The surface this binder covers, on a bacterial integron gene cassette protein, consists of one face of a helix and the exposed edge of the strand that ends the chain. It offers polar and charged side chains, aromatic rings and backbone groups free to pair with another strand.

Target sequence: MILITRSFSKELTSFDSNTRFELITLISKHDRWLSKNFILLKEDGSLLIYKGYLNGKRVRVVVAKTRKGTYVPLEIFKKESRGGYNIRDDYYSPWPIERMEREIAGDLYETWEVES

Starting binder, 81 residues: QPTIDDVNVNGVLFPPSPLPTDDPNEVMQRLDIDADEAPDKDVKAGIVKALREAFGDDKMIVIRTIKLAEGRIRYIITVRL

Predicted starting complex, target first:
């Protein structure tokens, strides 16, 4: 199960259909994408925080996984839009997680279920 | 009071996210279903079973659940090649 929050949905609108489909496909096949396309950055309480790459590594995505196996994408951005910043091994910013928690608590999300 | 910008757009709590299957050449079927309450897992499983019987077991099926105003729910179900 994937939760698409309001803030993530707004970020997602600036990306093309192929990028959006690649993201959903990779998250829906979580056993495979965790080993090939996503790297565990950090454990933050009960959350596992992953970074991933889309569109030939031009696009970055950060995804939280809950203990129940729910995926919550936190951020998506082009590498160049962050001033050339590539990857932080210590992605510790609390703001995307706090925003996610506030939006989920406020029912500002939709649920995506992929049957394959 | 919640943020007004996000509350009353087309009777939904927030605009629907872009679908990965917006290309009509890649979508075999789309179903838009509005309901007064969330269908249980048995209703969802029955819909998935019917779609797999009609289009094949190898098809990707995406079920989006969107909260509407007044406690209503919208399901957007897409069968993709």
């Amino acid at each position: 199960m994937i939760l698409i929050t309001r803030s993530f949905s707004k970020e997602l609108t600036s990306f093309d259909s192929n990028t959006r489909f690649e993201l959903i496909t990779l998250i829906s096949k979580h056993d495979r994408w965790l080993s090939k396309n996503f790297i565990l950055l950090k454990e933050d309480g009960s959350l596992l925080i992953y970074k991933g790459y889309l569109n030939g590594k031009r696009v970055r995505v950060v995804v939280a996984k809950t203990r129940k196996g729910t995926y919550v994408p936190l951020e998506i951005f082009k590498k160049e839009s962050r001033g050339g910043y590539n990857i932080r091994d210590d992605y510790y910013s609390p703001w995307p997680i706090e925003r996610m928690e506030r939006e989920i608590a406020g029912d500002l999300y939709e649920t995506w279920e992929v049957e394959s | 009071q919640p943020t007004i910008d996000d509350v009353n757009v087309n009777g939904v709590l927030f605009p629907p996210s872009p679908l990965p299957t917006d290309d009509p050449n890649e979508v075999m079927q789309r179903l838009d279903i509005d309901a007064d309450e969330a269908p249980d897992k048995d209703v969802k499983a029955g819909i998935v079973k019917a779609l797999r019987e009609a289009f094949g077991d190898d098809k990707m099926i995406v079920i989006r659940t969107i909260k509407l105003a007044e406690g209503r729910i919208r399901y957007i179900i897409t069968v993709r090649l």

All structures here are modelled, and every effect on binding comes from computation rather than experiment.

At the start, binder residues I61, I63 and T65, in its fourth strand, form backbone hydrogen bonds with target E115, E113 and T111. A long binder loop reaches the target helix around R20 and F21. Each candidate is built on, and compared with, the working design, meaning the best so far. Mutations always refer to the binder.

## Candidate 1: E70G

Problem: Would E70G likely compromise the binder's hold on the target?

Solution: Unlikely; the predicted hold stays about the same. Neither glutamate nor glycine makes a lasting target contact from this loop, which probably explains the indifference. The starting binder remains the working design.

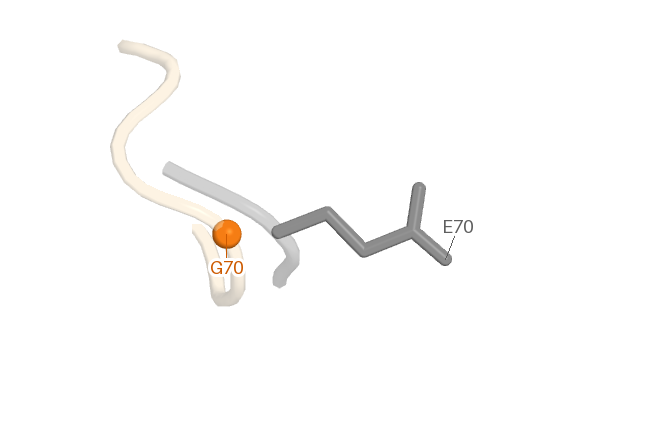
E70G, with the old side chain gray and the new residue orange; target residues, blue in these close-ups, are too distant to appear. In every panel, a dashed line is a polar contact in that particular model; the discussion ignores those that don't recur across predictions.

## Candidate 2: L19W

Problem: Is L19W bad news for predicted binding?

Solution: No, the prediction is neutral. The loop leucine only grazes target R20, while the larger tryptophan lies against target I4, L12 and W112. However, the binder repositions, and its S17 and P18 lose packing against target W112 and R20. Gains and losses may cancel, and the mutation is not kept.

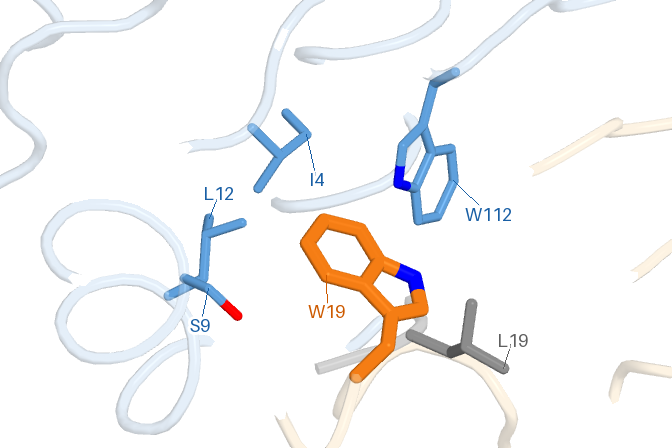
L19W near target I4, S9, L12 and W112, with the old binder superimposed on the new pose.

## Candidate 3: P20S and M60Q

Problem: Do the loop mutations P20S and M60Q improve predicted binding, or are they a liability?

Solution: Neither; the pair is computed to be roughly neutral. Serine gives up proline's contact with target F21. Glutamine preserves methionine's packing against target F21 and V114, and its amide adds a hydrogen bond to T25. The binder also moves, trading contacts elsewhere. The working design stands.

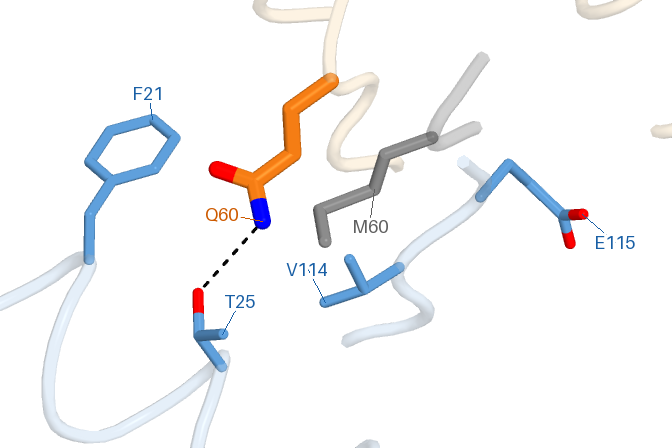
M60Q beside target F21, T25, V114 and E115.

## Candidate 4: R64M

Problem: Would R64M, in the fourth strand, likely weaken the hold?

Solution: Yes, the predicted loss is large. Arginine forms a salt bridge with target E110 while resting against W112. Methionine is long enough to pack but carries no charge, suggesting that the salt bridge matters. The candidate has no reliable modelled placement, so its contacts are unknown. R64 stays.

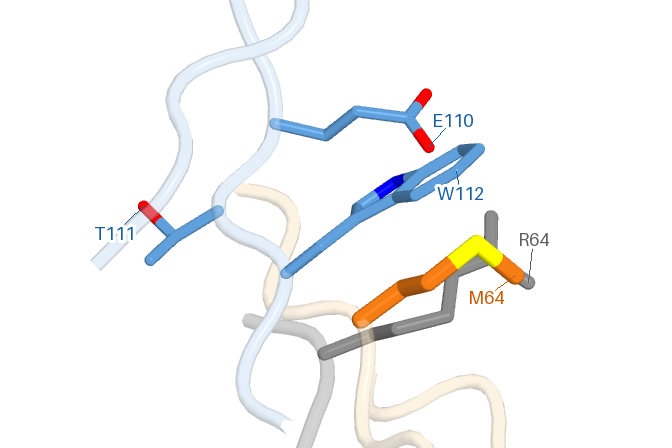
R64M with target E110, T111 and W112.

## Candidate 5: P16V and E26D

Problem: Are P16V and E26D bad news for predicted binding?

Solution: No, good news: predicted binding rises. Loop residue 16 loses a marginal contact with target E110. In the third strand, the shorter D26 hydrogen-bonds to target S17, where glutamate had no stable partner. The binder settles differently: its F14 loses packing, D22 and D23 gain hydrogen bonds to target S17 and N18, and M28 meets target F21. This polar network may explain the gain, though neither mutation is isolated. Both enter the working design.

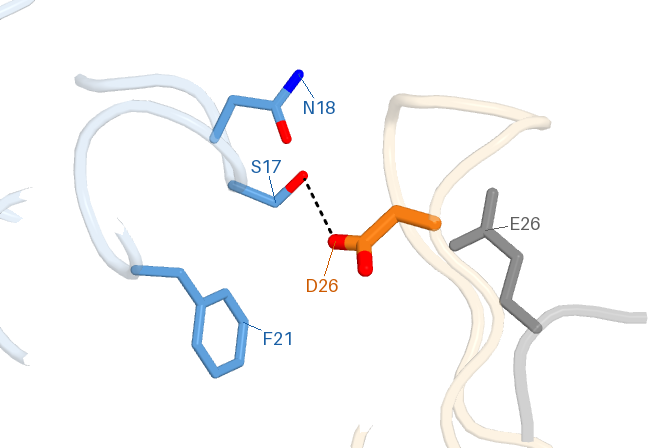
E26D near target S17, N18 and F21, with the old binder overlaid on the new pose.

## Candidate 6: R64K

Problem: Does R64K improve modelled binding, or is it a liability?

Solution: It is a predicted liability. Lysine retains the positive charge and the contact with target W112, but loses the salt bridge to E110. Together with the methionine result, this suggests that the site needs arginine's reach and broad guanidinium group as well as its charge. R64 is retained.

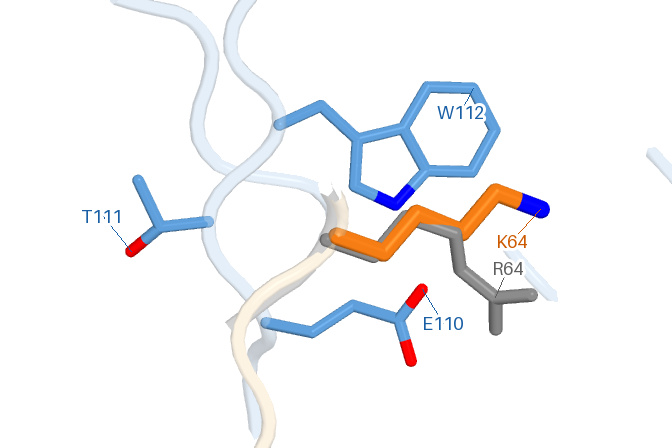
R64K alongside target E110, T111 and W112.

## Candidate 7: D22Y, R52Y, M60N and R64K

Problem: Would D22Y, R52Y, M60N and R64K together likely compromise the hold?

Solution: Yes, severely, according to the prediction. They replace the loop aspartate bonded to target S17, a helix arginine near the target's tail, the methionine against F21 and V114, and the arginine paired with E110. No dependable complex emerges to show new contacts. R64K is unfavorable alone, but the others' shares cannot be separated here. None is kept.

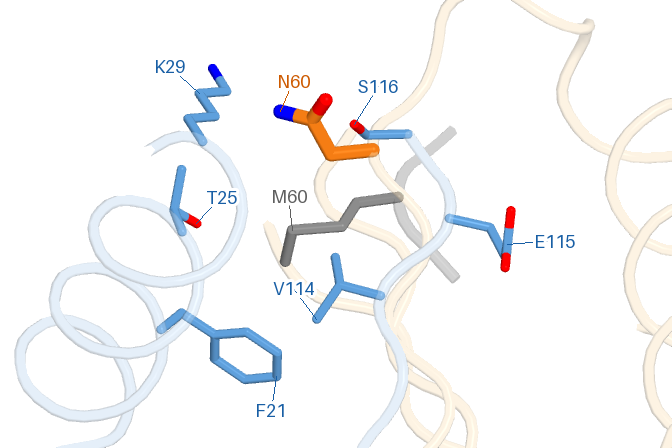
M60N near target F21, T25, K29, V114, E115 and S116, with the candidate placed on the earlier design's pose.

## Candidate 8: I4L, K44R, M60L and T65R

Problem: Are I4L, K44R, M60L and T65R bad news for predicted binding?

Solution: Yes, predicted binding suffers. Loop residue 4 remains out of contact, R44 in the helix keeps the salt bridge to target E113, L60 still meets F21 and V114, and R65 preserves the backbone bond to T111. These direct contacts do not explain the decline, although binder D22 and D23 lose their bonds to target S17 and N18. The set is dropped.

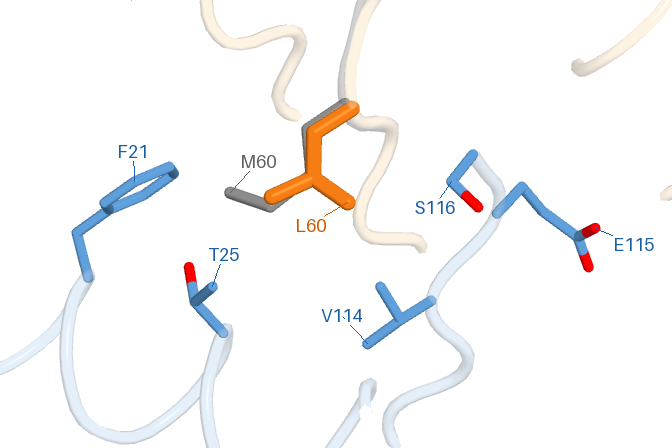
M60L with target F21, T25, V114, E115 and S116.

## Candidate 9: K41E, K59R, M60P and T65R

Problem: Do K41E, K59R, M60P and T65R improve predicted binding, or are they a liability?

Solution: Together they are a predicted liability. Helix residue 41 has no stable partner either way, loop residue 59 still only brushes target E115, and residue 65 keeps its backbone bond. The compact P60 touches target F21 but no longer V114. Binder D23 switches from target N18 to S17, while D22 loses its bond to S17. Thinner packing and altered hydrogen bonds may both contribute. The working design is unchanged.

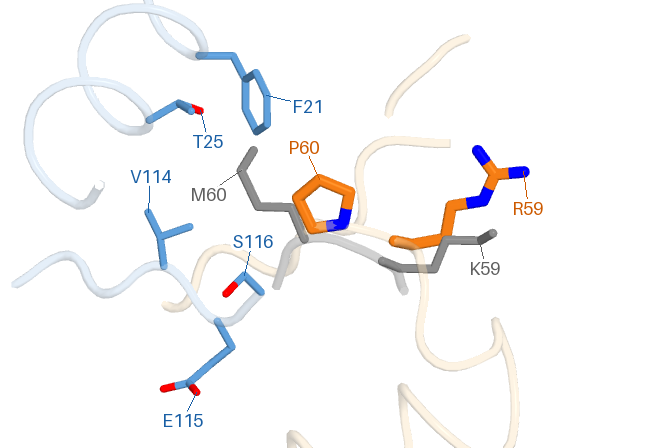
M60P and K59R near target F21, T25, V114, E115 and S116.

## Candidate 10: D26P

Problem: Would D26P likely loosen the hold?

Solution: Yes, it probably would. Proline cannot make aspartate's hydrogen bond to target S17, and the bonds from binder D22 and D23 to S17 and N18 disappear too. D26 may support the whole polar cluster, or proline may distort the strand. Aspartate stays.

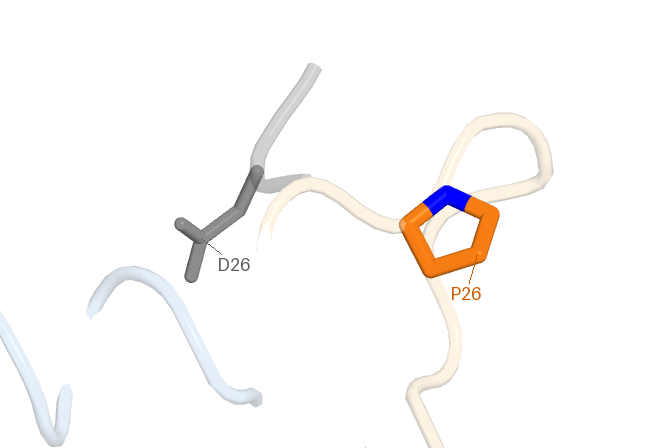
D26P, with the old binder superimposed on the new pose and no target residue near enough to draw.

## Candidate 11: D23L, D26M, V48A and I66L

Problem: Are D23L, D26M, V48A and I66L bad news for predicted binding?

Solution: Yes, predicted binding falls sharply. Nonpolar L23 and M26 forfeit the hydrogen bonds to target N18 and S17. The small A48 in the helix scarcely reaches target E115, where valine packed, while L66 maintains the fourth strand's contact with E110. Losing the polar cluster is a plausible cause, but no mutation is isolated. All are discarded.

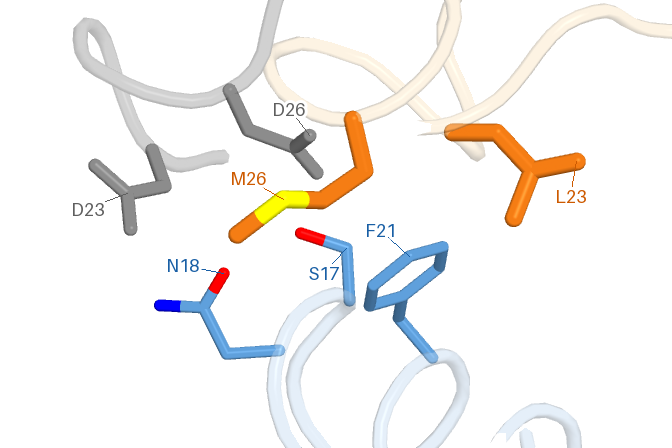
D26M and D23L near target S17, N18 and F21.

## Candidate 12: V48A and R80D

Problem: Do V48A and R80D improve modelled binding, or are they a liability?

Solution: They are a major predicted liability. Here A48 still contacts target E115. In the fifth strand, R80's hydrogen bond to target N18 gives way to a faint contact between D80 and F21, and binder D22 and D23 lose their hydrogen bonds. Another acid near the binder's aspartates could be disruptive, although V48A may share responsibility. Neither is adopted.

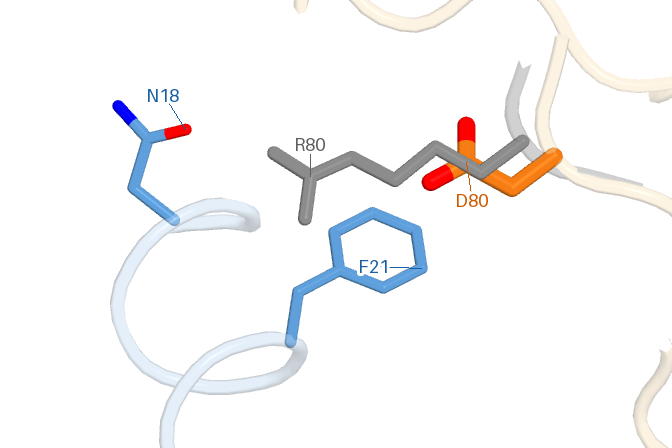
R80D beside target N18 and F21.

## Candidate 13: D22Y

Problem: Would D22Y alone likely compromise the hold?

Solution: Yes, the predicted hold weakens greatly. Aspartate nestles against target D16 and S17, hydrogen-bonding to both the backbone and side chain of S17. Tyrosine finds no lasting contact, suggesting that this spot suits a small hydrogen-bond acceptor over a bulky ring. The mutation may also account for much of candidate 7's decline. D22 stays.

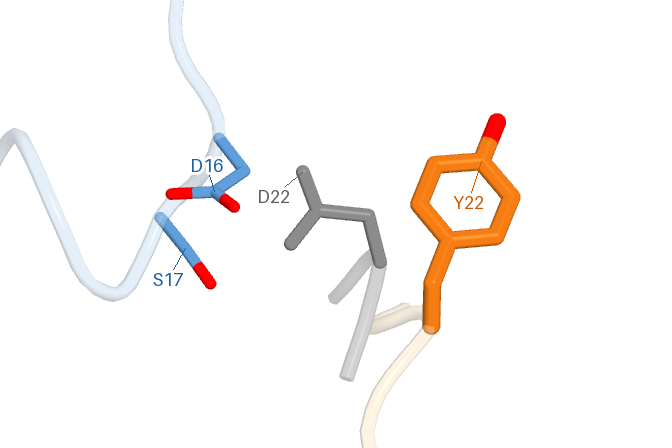
D22Y next to target D16 and S17.

## Candidate 14: V62L

Problem: Is V62L bad news for predicted binding?

Solution: No, binding is expected to rise. From the fourth strand, valine touches only target W112, whereas the longer leucine also reaches F21. It probably fills the nonpolar space between the target's strand and helix more completely. L62 joins the working design.

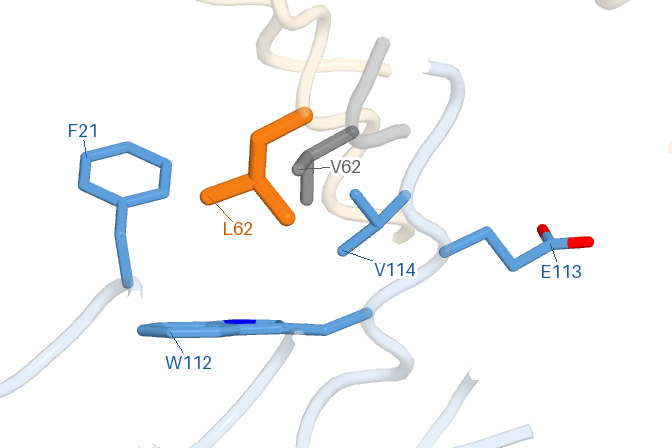
V62L among target F21, W112, E113 and V114.

## Candidate 15: T21V, L51A, A54V and I61Y

Problem: Do T21V, L51A, A54V and I61Y improve predicted binding, or are they a liability?

Solution: They improve it in the model. Loop residue 21 and helix residues 51 and 54 have no stable target contact before or after. Y61 keeps the backbone bond to target E115 and adds packing against that residue. Elsewhere, binder L62 reaches target I24, D22 forms a salt bridge with R20, and D26 exchanges its bond to S17 for contact with F21. The credit belongs to the set, and all four are carried forward.

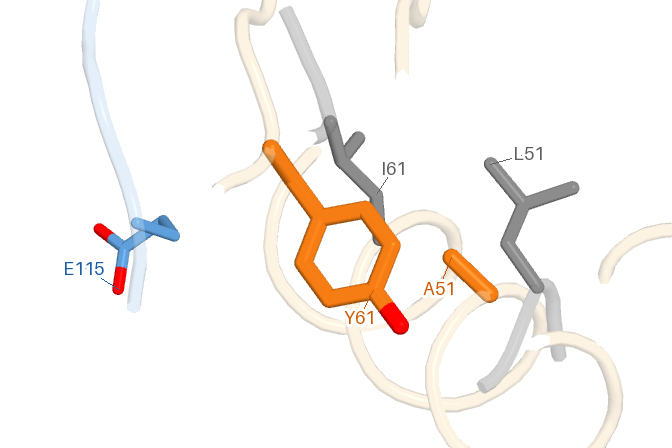
I61Y and L51A with target E115.

## Candidate 16: D22R

Problem: Would D22R likely compromise the hold?

Solution: Yes, a weaker hold is predicted. The salt bridge to target R20 vanishes, arginine finds no replacement partner, and binder D26 loses contact with target F21. Charge repulsion may contribute, but since neutral tyrosine also fares poorly, losing the small acid is the simpler explanation. D22 remains.

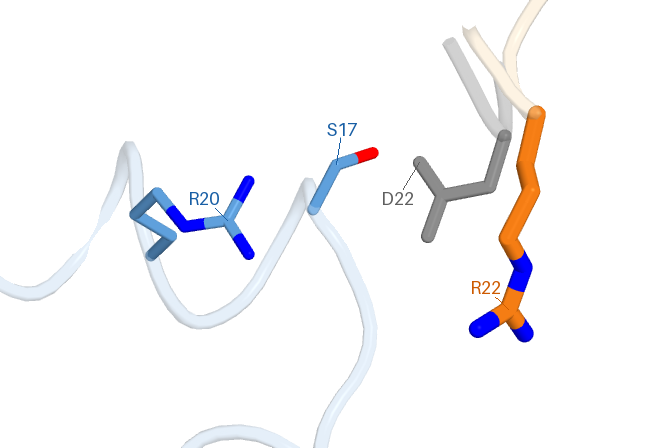
D22R near target S17 and R20.

## Candidate 17: R52Y, Y61Q, I63V and T65V

Problem: Are R52Y, Y61Q, I63V and T65V bad news for predicted binding?

Solution: Yes, predicted binding drops steeply. Y52 loses arginine's hydrogen bond to the backbone of target S116 and merely skims E115. Q61, V63 and V65 preserve the strand pairing, and Q61 still lies against E115. The lost bond may matter, but the contacts do not fully explain so large a fall. The set is not kept.

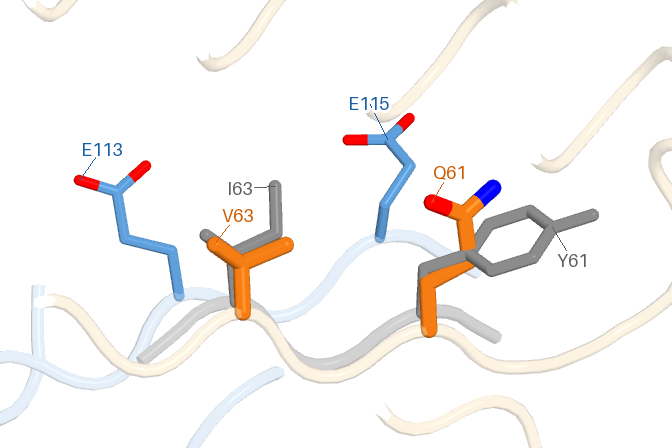
Y61Q and I63V opposite target E113 and E115.

## What the target wants

The best design is candidate 15, carrying P16V, T21V, E26D, L51A, A54V, I61Y and V62L. Its interface is modelled with confidence, and its predicted binding is far better than the starting binder's.

Final sequence: QPTIDDVNVNGVLFPVSPLPVDDPNDVMQRLDIDADEAPDKDVKAGIVKAAREVFGDDKMYLIRTIKLAEGRIRYIITVRL

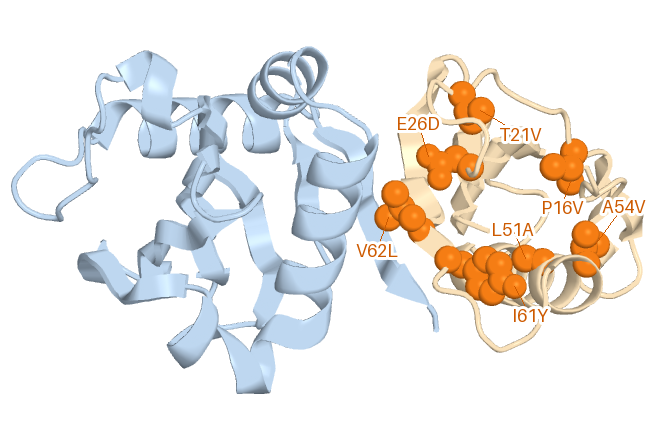
The final complex, with the target pale blue, the binder pale orange and side chains that differ from the start as orange spheres.

The predictions favor a binder whose residues 61, 63 and 65 pair through their backbones with target E115, E113 and T111, although that pairing also survives in poorer candidates. Side chains then matter: leucine at binder 62 against target I24 and W112, and arginine at 64, rather than lysine or methionine, to reach E110. The best design also places binder M60 against target F21 and V114, Y61 against E115, K44 and K67 opposite E113 and D107, and R52 at the backbone of S116, though these are not tested singly.

At the target helix, the predictions favor polar partners for S17, N18 and R20: aspartate at binder 22 and, with less direct evidence, aspartates at 23 and 26 and arginine at 80. They disfavor tyrosine or arginine at 22, proline at 26, and combinations that strip away these hydrogen bonds.